# Fitting a minibinder to an ABM domain-containing protein

This site on a bacterial ABM domain-containing protein poses a problem of mixed chemistry. Its helices and neighbouring strand present many threonines, some nonpolar side chains and scattered charges. A binder must cover the greasy parts without burying polar groups that have no partner.

Target: MSSPVIVIAQLEAKPEFAPQFRAALDPLIAATLQEAGCLRYQLHQDLDNPHGWMLYEVWESDAALTAHQGQPHFTKFVTTAEPWFAGSTIRRYQPLDA

Starting minibinder, 70 residues: MPKVVVRDRQDAMNALLEWGRFQRARESEEAEETRRYQLRIVEAMARYLEEHASPEVGESFRRLMEALMQ

Modelled complex:
Amino acid sequence: MSSPVIVIAQLEAKPEFAPQFRAALDPLIAATLQEAGCLRYQLHQDLDNPHGWMLYEVWESDAALTAHQGQPHFTKFVTTAEPWFAGSTIRRYQPLDA
Amino acid sequence: MPKVVVRDRQDAMNALLEWGRFQRARESEEAEETRRYQLRIVEAMARYLEEHASPEVGESFRRLMEALMQ
Repeated sequence: MSSPVIVIAQLEAKPEFAPQFRAALDPLIAATLQEAGCLRYQLHQDLDNPHGWMLYEVWESDAALTAHQGQPHFTKFVTTAEPWFAGSTIRRYQPLDA
Repeated sequence: MPKVVVRDRQDAMNALLEWGRFQRARESEEAEETRRYQLRIVEAMARYLEEHASPEVGESFRRLMEALMQ
């Protein structure tokens, strides 16, 4: 039995590209929510950084999370958005008591 | 050329960002070396996907990236 994986993805856009970056997140989210192994994929606005966002993700297994990273919607988003990124930090968590 | 290894989600993110940067930077005399480096990234990603997801996911990723590089 595999266990769920929680991901906190902190994303920041260069100020001049924040509108394009924010717009590109919508099709990424919509397509990601269609993945069978995606249990949650929710975007949050960073209250201290108007050009920063956080994705709260829940994946049914590590295999499901890994497969996501090879999907066309994910790879096309990352490669297309590359010039707009100021930075990103991605951490994975194991649920406790779940 | 740097060695490319993808071990986890952060490495995968960084690898795709790097691939995209080189996809846009293909110019003149360095085009062949840039393309070879991009292919190393694709291979590292595909191996990671095969090991941690499935052979099917790795193969689908290779086909996608080959199409994008044409």

Nothing here is measured in a laboratory: structures and outcomes alike are computed. Each variant is made from, and compared with, the best design so far, called the incumbent.

## 1. A12R and F61L

A12R adds a charge to the binder's first helix, and F61L shrinks a side chain in its third. The starting design has no reliable placement on the target, so the old contacts are unknown. With this pair, the binder is predicted to bind less tightly. Its placement stays uncertain, and neither substitution can be blamed alone.

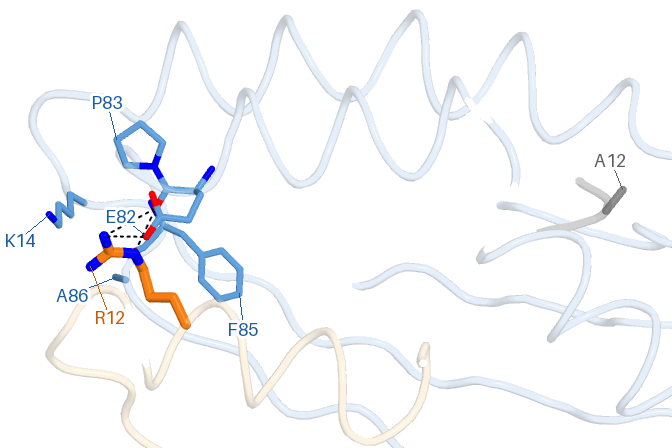
A12R near target Lys14, Glu82 and Phe85, with the old binder laid onto the new pose (old side chain gray, new orange, target residues blue). Only one of the repeated predictions is pictured each time, with dashes for its possible hydrogen bonds; the discussion ignores those that don't recur across predictions.

## 2. G20T

G20T adds a branched side chain at binder Gly20, a first-helix position with unknown contacts. As a result, predicted affinity is lost. No dependable pose emerges to explain why.

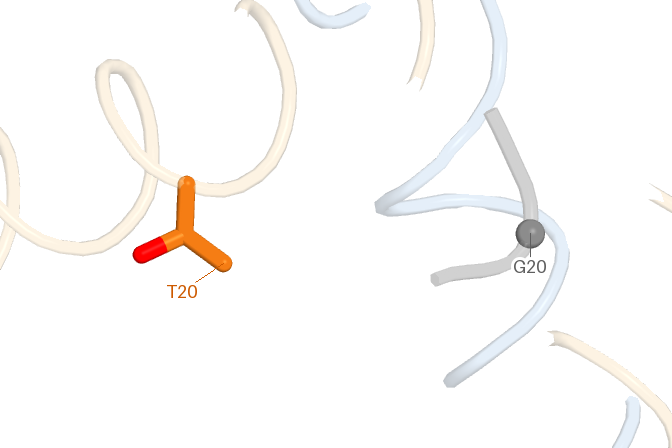
G20T, with the old binder laid onto the new pose and no target residue nearby.

## 3. R21N

R21N replaces neighbouring binder Arg21, also without known partners, with a short neutral amide. Modelled with the target, this variant is seemingly a weaker binder. Its placement remains unclear, though asparagine's low helix preference may contribute.

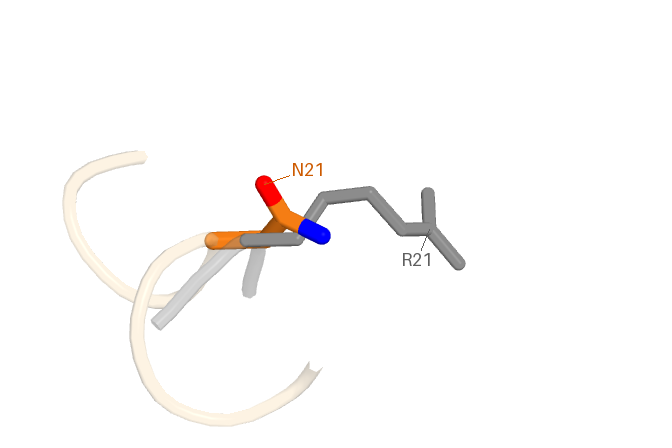
R21N, with the old binder overlaid on the new pose and no target residue in range.

## 4. R24T and L49F

R24T removes a charge from the binder's first helix, and L49F adds a ring to its second. Neither old residue has known contacts. Together they are predicted to impair binding. No trustworthy pose suggests a cause, and the starting design remains the incumbent.

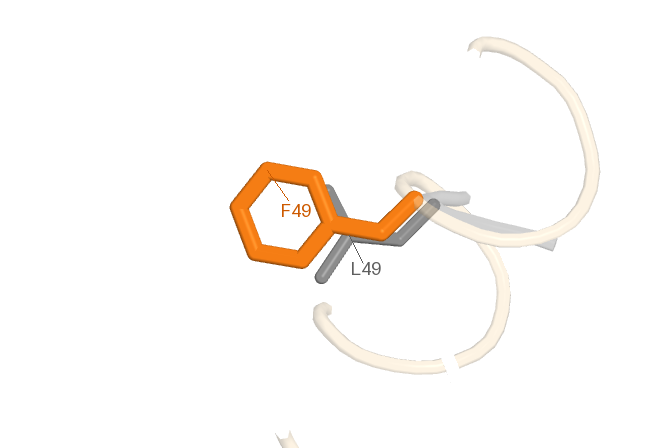
L49F, with the old binder laid onto the new pose and no target residue nearby.

## 5. R9P

R9P replaces binder Arg9, whose contacts are unknown, near the start of the first helix. This variant is expected to bind more tightly than the incumbent, and replaces it. A credible pose now appears: Pro9 rests against target Arg92, and its backbone hydrogen-bonds to target Gln69. Proline suits the beginning of a helix, and removing arginine may also avoid repulsion from target Arg92.

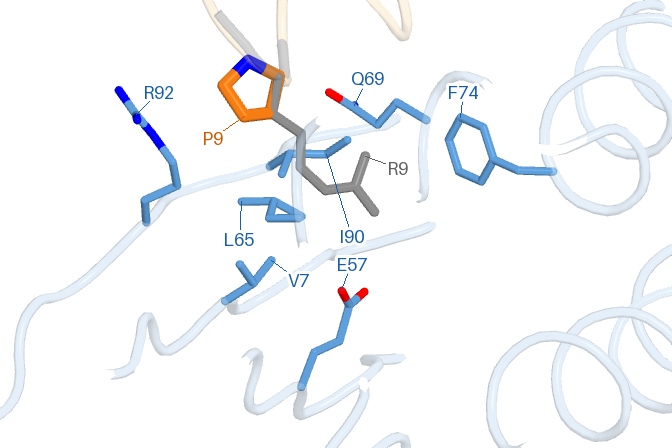
R9P among target residues including Leu65, Gln69, Ile90 and Arg92.

## 6. R36E

R36E reverses the charge of binder Arg36, which lies in the second helix and makes no lasting target contact. With it, the binder is predicted to bind much more tightly, and the substitution is kept. Glu36 has no steady target partner either, so contacts do not explain the gain. It might stabilize the helix by pairing with the binder's own Arg40.

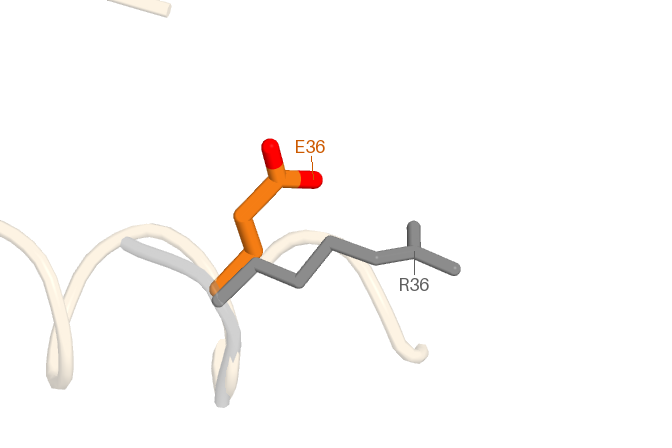
R36E, with no target residue close enough to draw.

## 7. G20A

G20A adds a methyl group to binder Gly20, which grazes target Thr79 and Glu82. Computed affinity is essentially neither gained nor lost, so the incumbent stays. Ala20 packs against both residues, but binder Leu16 loses contact with target Thr75. The two effects may cancel.

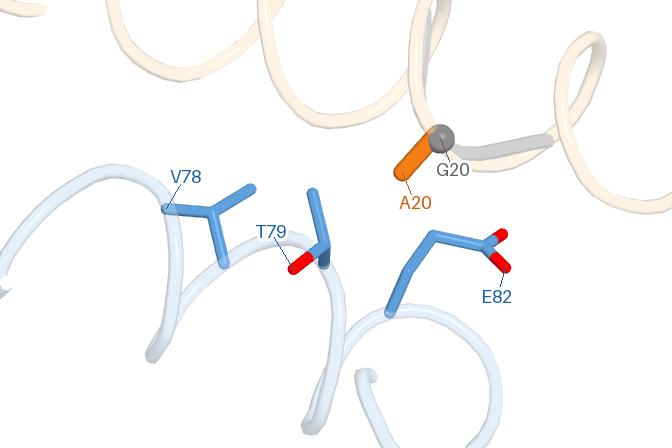
G20A beside target Val78, Thr79 and Glu82.

## 8. F61V

F61V shrinks binder Phe61, whose ring lies on target Gly70. The modelled variant is seemingly a far weaker binder and is dropped. Val61 still touches that glycine, and binder Leu49 gains contact with target Gln69. Glycine leaves the backbone exposed, and a broad ring probably covers it better than valine can.

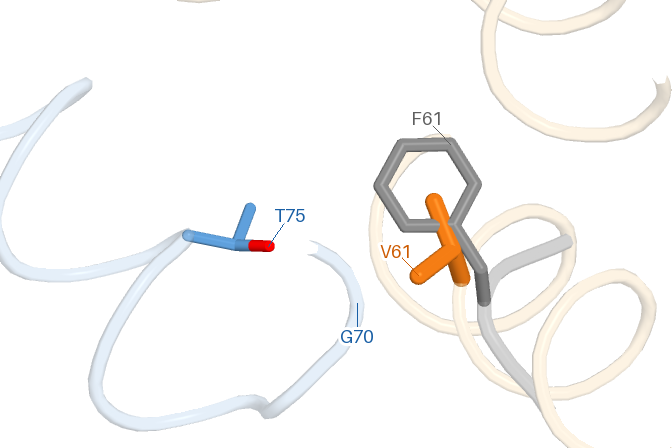
F61V beside target Gly70 and Thr75.

## 9. Q10S and L16R

Q10S shortens binder Gln10, which hydrogen-bonds to the target backbone at Ser88 and Ile90 and touches Thr89 between them. L16R puts a charge at binder Leu16, which nestles against target Phe74, Thr75, Val78 and Thr79. These first-helix substitutions are predicted to impair binding severely and are discarded. The pose becomes unreliable. Serine may fall short of the strand, and arginine may be costly to bury, but their effects cannot be separated.

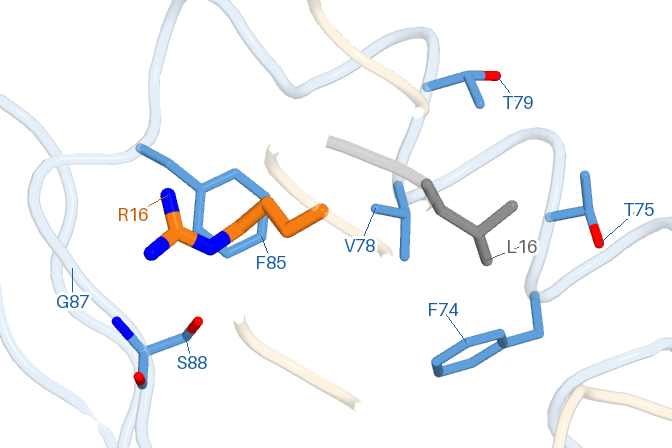
L16R laid onto the earlier pose, near target Phe74, Thr75, Val78 and Thr79.

## 10. G20A and R21H

G20A returns alongside R21H. Binder Gly20 grazes target Thr79 and Glu82, while binder Arg21 leans on that same glutamate. This variant is expected to bind more tightly, and both substitutions carry forward.

Ala20 packs against both target residues, while His21 only brushes the glutamate. Binder Met13 and Leu16 lose contact with target Val78 and Thr75, respectively. Since G20A alone changes little, R21H seems to matter, alone or with alanine, though the contacts do not show why.

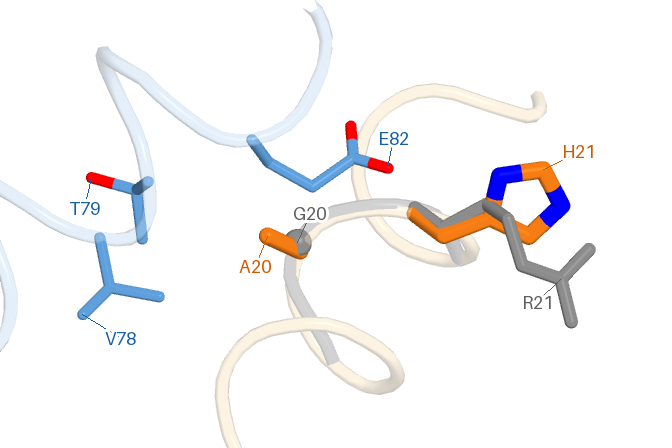
G20A and R21H beside target Val78, Thr79 and Glu82.

## 11. F61R

F61R swaps the binder ring covering target Gly70 for a flexible, charged chain. With it, the binder is predicted to bind less tightly, so phenylalanine stays. Arg61 finds no steady partner. Binder Gln10 and Met13 gain contacts, but binder Pro9 and Tyr48 lose hydrogen bonds to target Gln69, and binder Ala53 leaves target Thr66. Removing the ring may let the binder shift.

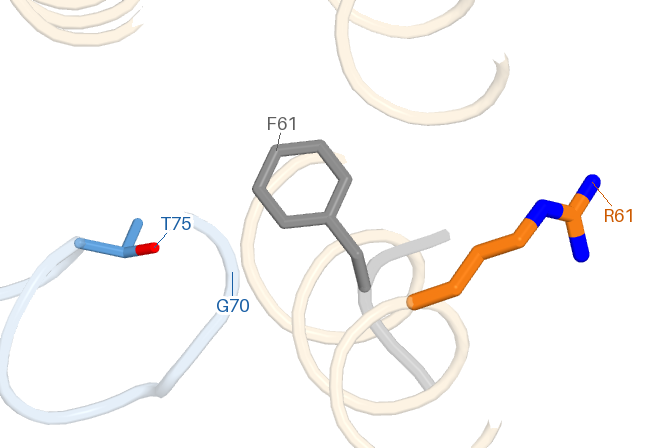
F61R with target Gly70 and Thr75.

## 12. L16F

L16F enlarges binder Leu16, now packed against target Phe74 and Val78. Much predicted affinity is lost as a result, and leucine stays. Phe16 touches target Thr75, Val78 and Thr79 but not Phe74. The rigid ring probably fits this space less well, despite being nonpolar too.

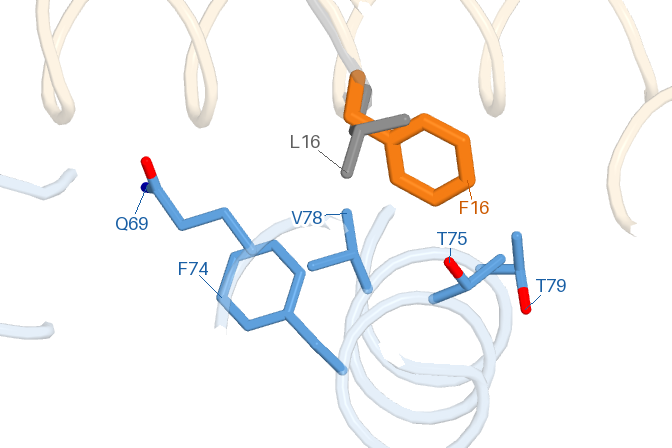
L16F among target Gln69, Phe74, Thr75, Val78 and Thr79.

## 13. Q10E and R24Y

Q10E turns binder Gln10, hydrogen-bonded to the target strand, into an acid. R24Y replaces binder Arg24, which forms a salt bridge with target Glu82, hydrogen-bonds to the backbone of target Thr79 and touches target Pro83. The modelled variant is seemingly a much weaker binder and is set aside. No reliable pose remains. Glutamate cannot donate hydrogen bonds as glutamine does, and tyrosine cannot keep the salt bridge, so either or both could be responsible.

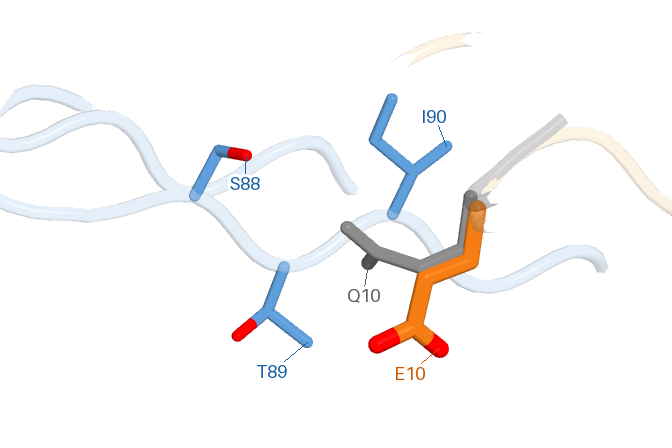
Q10E laid onto the earlier pose, beside target Ser88, Thr89 and Ile90.

## 14. E29G

E29G removes the side chain of binder Glu29, a loop residue with no lasting target contact. It is predicted to improve binding greatly and joins the incumbent. Gly29 also has no steady partner, and binder Tyr48 loses its hydrogen bond to target Gln69, so contacts offer no explanation. Glycine may ease the turn between the first two helices.

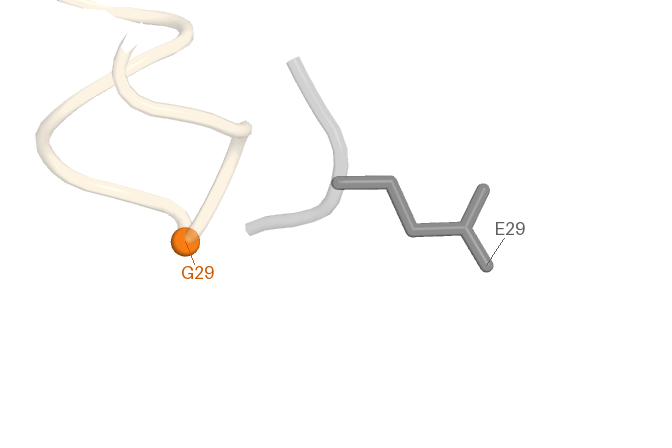
E29G, with the old binder laid onto the new pose and no target residue nearby.

## 15. Y48R

Y48R replaces binder Tyr48, which rests on target Thr66 from the second helix. This variant is expected to bind far less tightly than the incumbent, which stays. Arg48 makes no steady contact, and binder Met65 loses touch with target Thr75. The ring may provide packing that helps seat both the second and third helices.

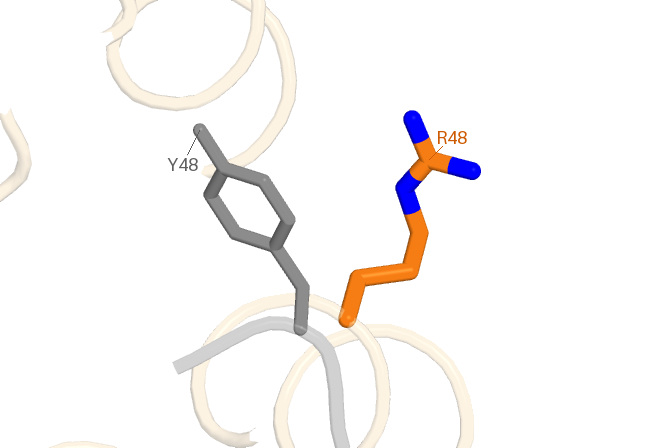
Y48R, with the old binder overlaid on the new pose and no target residue in range.

## 16. L16Y

L16Y puts a hydroxyl-bearing ring where binder Leu16 meets target Phe74 and Val78. With it, the binder is predicted to bind less tightly, and the variant is dropped. Tyr16 keeps both contacts, touches and hydrogen-bonds to target Thr75, and bonds to the backbone of target Gln69. Binder Tyr48 regains its hydrogen bond, but binder Phe61 leaves target Gly70. The bulk may disturb packing more than the new bonds can repay.

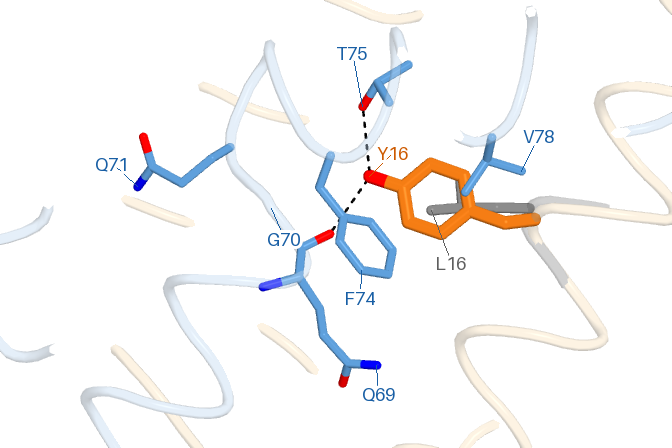
L16Y among target residues including Gln69, Gly70, Phe74, Thr75 and Val78.

## 17. H52R

H52R lengthens binder His52, a second-helix residue touching target Thr66. Computed affinity is about unchanged, and histidine stays. Arg52 keeps that contact and forms a salt bridge with target Asp62, while binder Tyr48 regains its bond to target Gln69. However, Arg52 also approaches target Arg92, and repulsion may offset these gains.

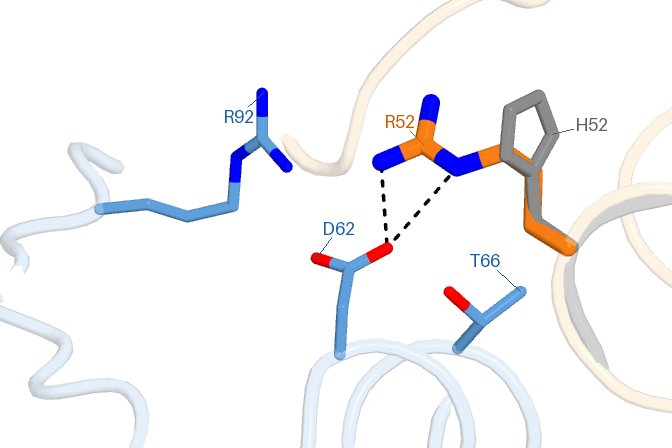
H52R with target Asp62, Thr66 and Arg92.

## 18. L16F and L49I

L16F returns with L49I. Binder Leu16 touches target Phe74 and Val78, while binder Leu49 lies against target Thr66 and Gly70. The modelled variant is seemingly a weaker binder and is not kept.

Phe16 contacts target Phe74, Thr75 and Val78, but Ile49 only skims target Thr66, Gln69 and Gly70. Binder Tyr48 regains its hydrogen bond, and binder Met65 leaves target Thr75. Poorer packing is a plausible cause. The loss is milder than with L16F alone, but the incumbent has changed, so L49I cannot be credited.

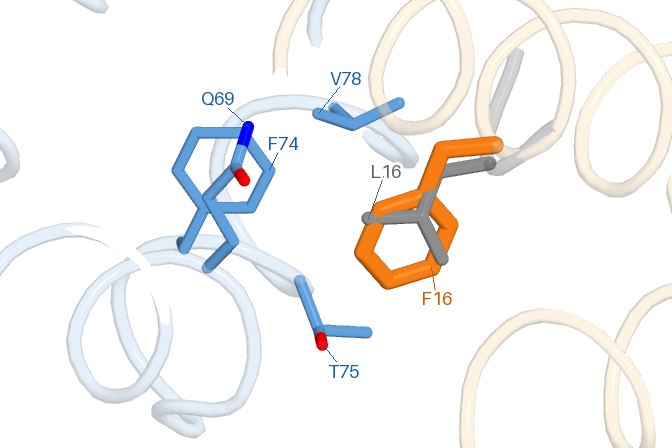
L16F beside target Gln69, Phe74, Thr75 and Val78.

## 19. F61L

F61L replaces the binder ring on target Gly70 with a smaller nonpolar group. It is predicted to impair binding severely, and the incumbent stands. The variant cannot be placed reliably. Taken with valine and arginine, this suggests that the position needs the ring's size and flatness.

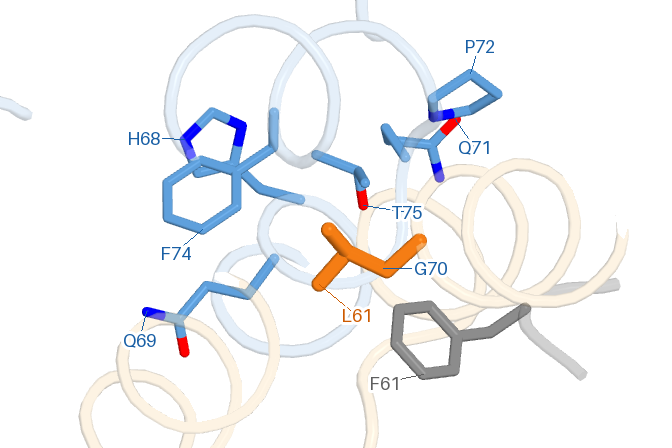
F61L laid onto the earlier pose, near target Gln69, Gly70, Pro72 and Thr75.

## What this target wants

The best design overall is variant 14, carrying R9P, G20A, R21H, E29G and R36E. It has a confidently modelled interface and is predicted to bind far more tightly than the start.

Final design: MPKVVVRDPQDAMNALLEWAHFQRARESGEAEETREYQLRIVEAMARYLEEHASPEVGESFRRLMEALMQ

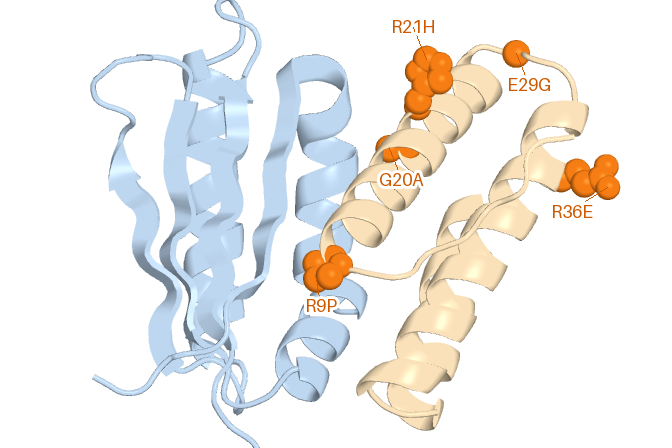
The final complex, with the target pale blue, the binder pale orange and side chains that differ from the start as orange spheres.

Along the binder's first helix, the predictions favor a nonpolar centre with polar anchors at either end. Binder Met13, Leu16 and Leu17 surround target Val78, with the first two also reaching target Phe74, while binder Trp19 and Ala20 cover target Thr79. At one end, binder Pro9 meets target Leu65 and Arg92, and binder Gln10 bonds to the strand backbone. At the other, binder Arg24 pairs with target Glu82. The case for Gln10 and Arg24 rests on contacts and paired substitutions only.

On the other helices, the predictions favor rings at binder Tyr48 and Phe61, over target Thr66 and Gly70, supported by binder Leu49, His52, Ala53, Val57, Leu64 and Met65. They also favor binder His21 alongside Ala20, and Gly29 and Glu36 away from the interface.

They disfavor rings at binder position 16, smaller aliphatic side chains at 61, and arginine at 48 or 61. An added hydrogen bond or salt bridge is not expected to help when it disturbs packing or brings like charges together.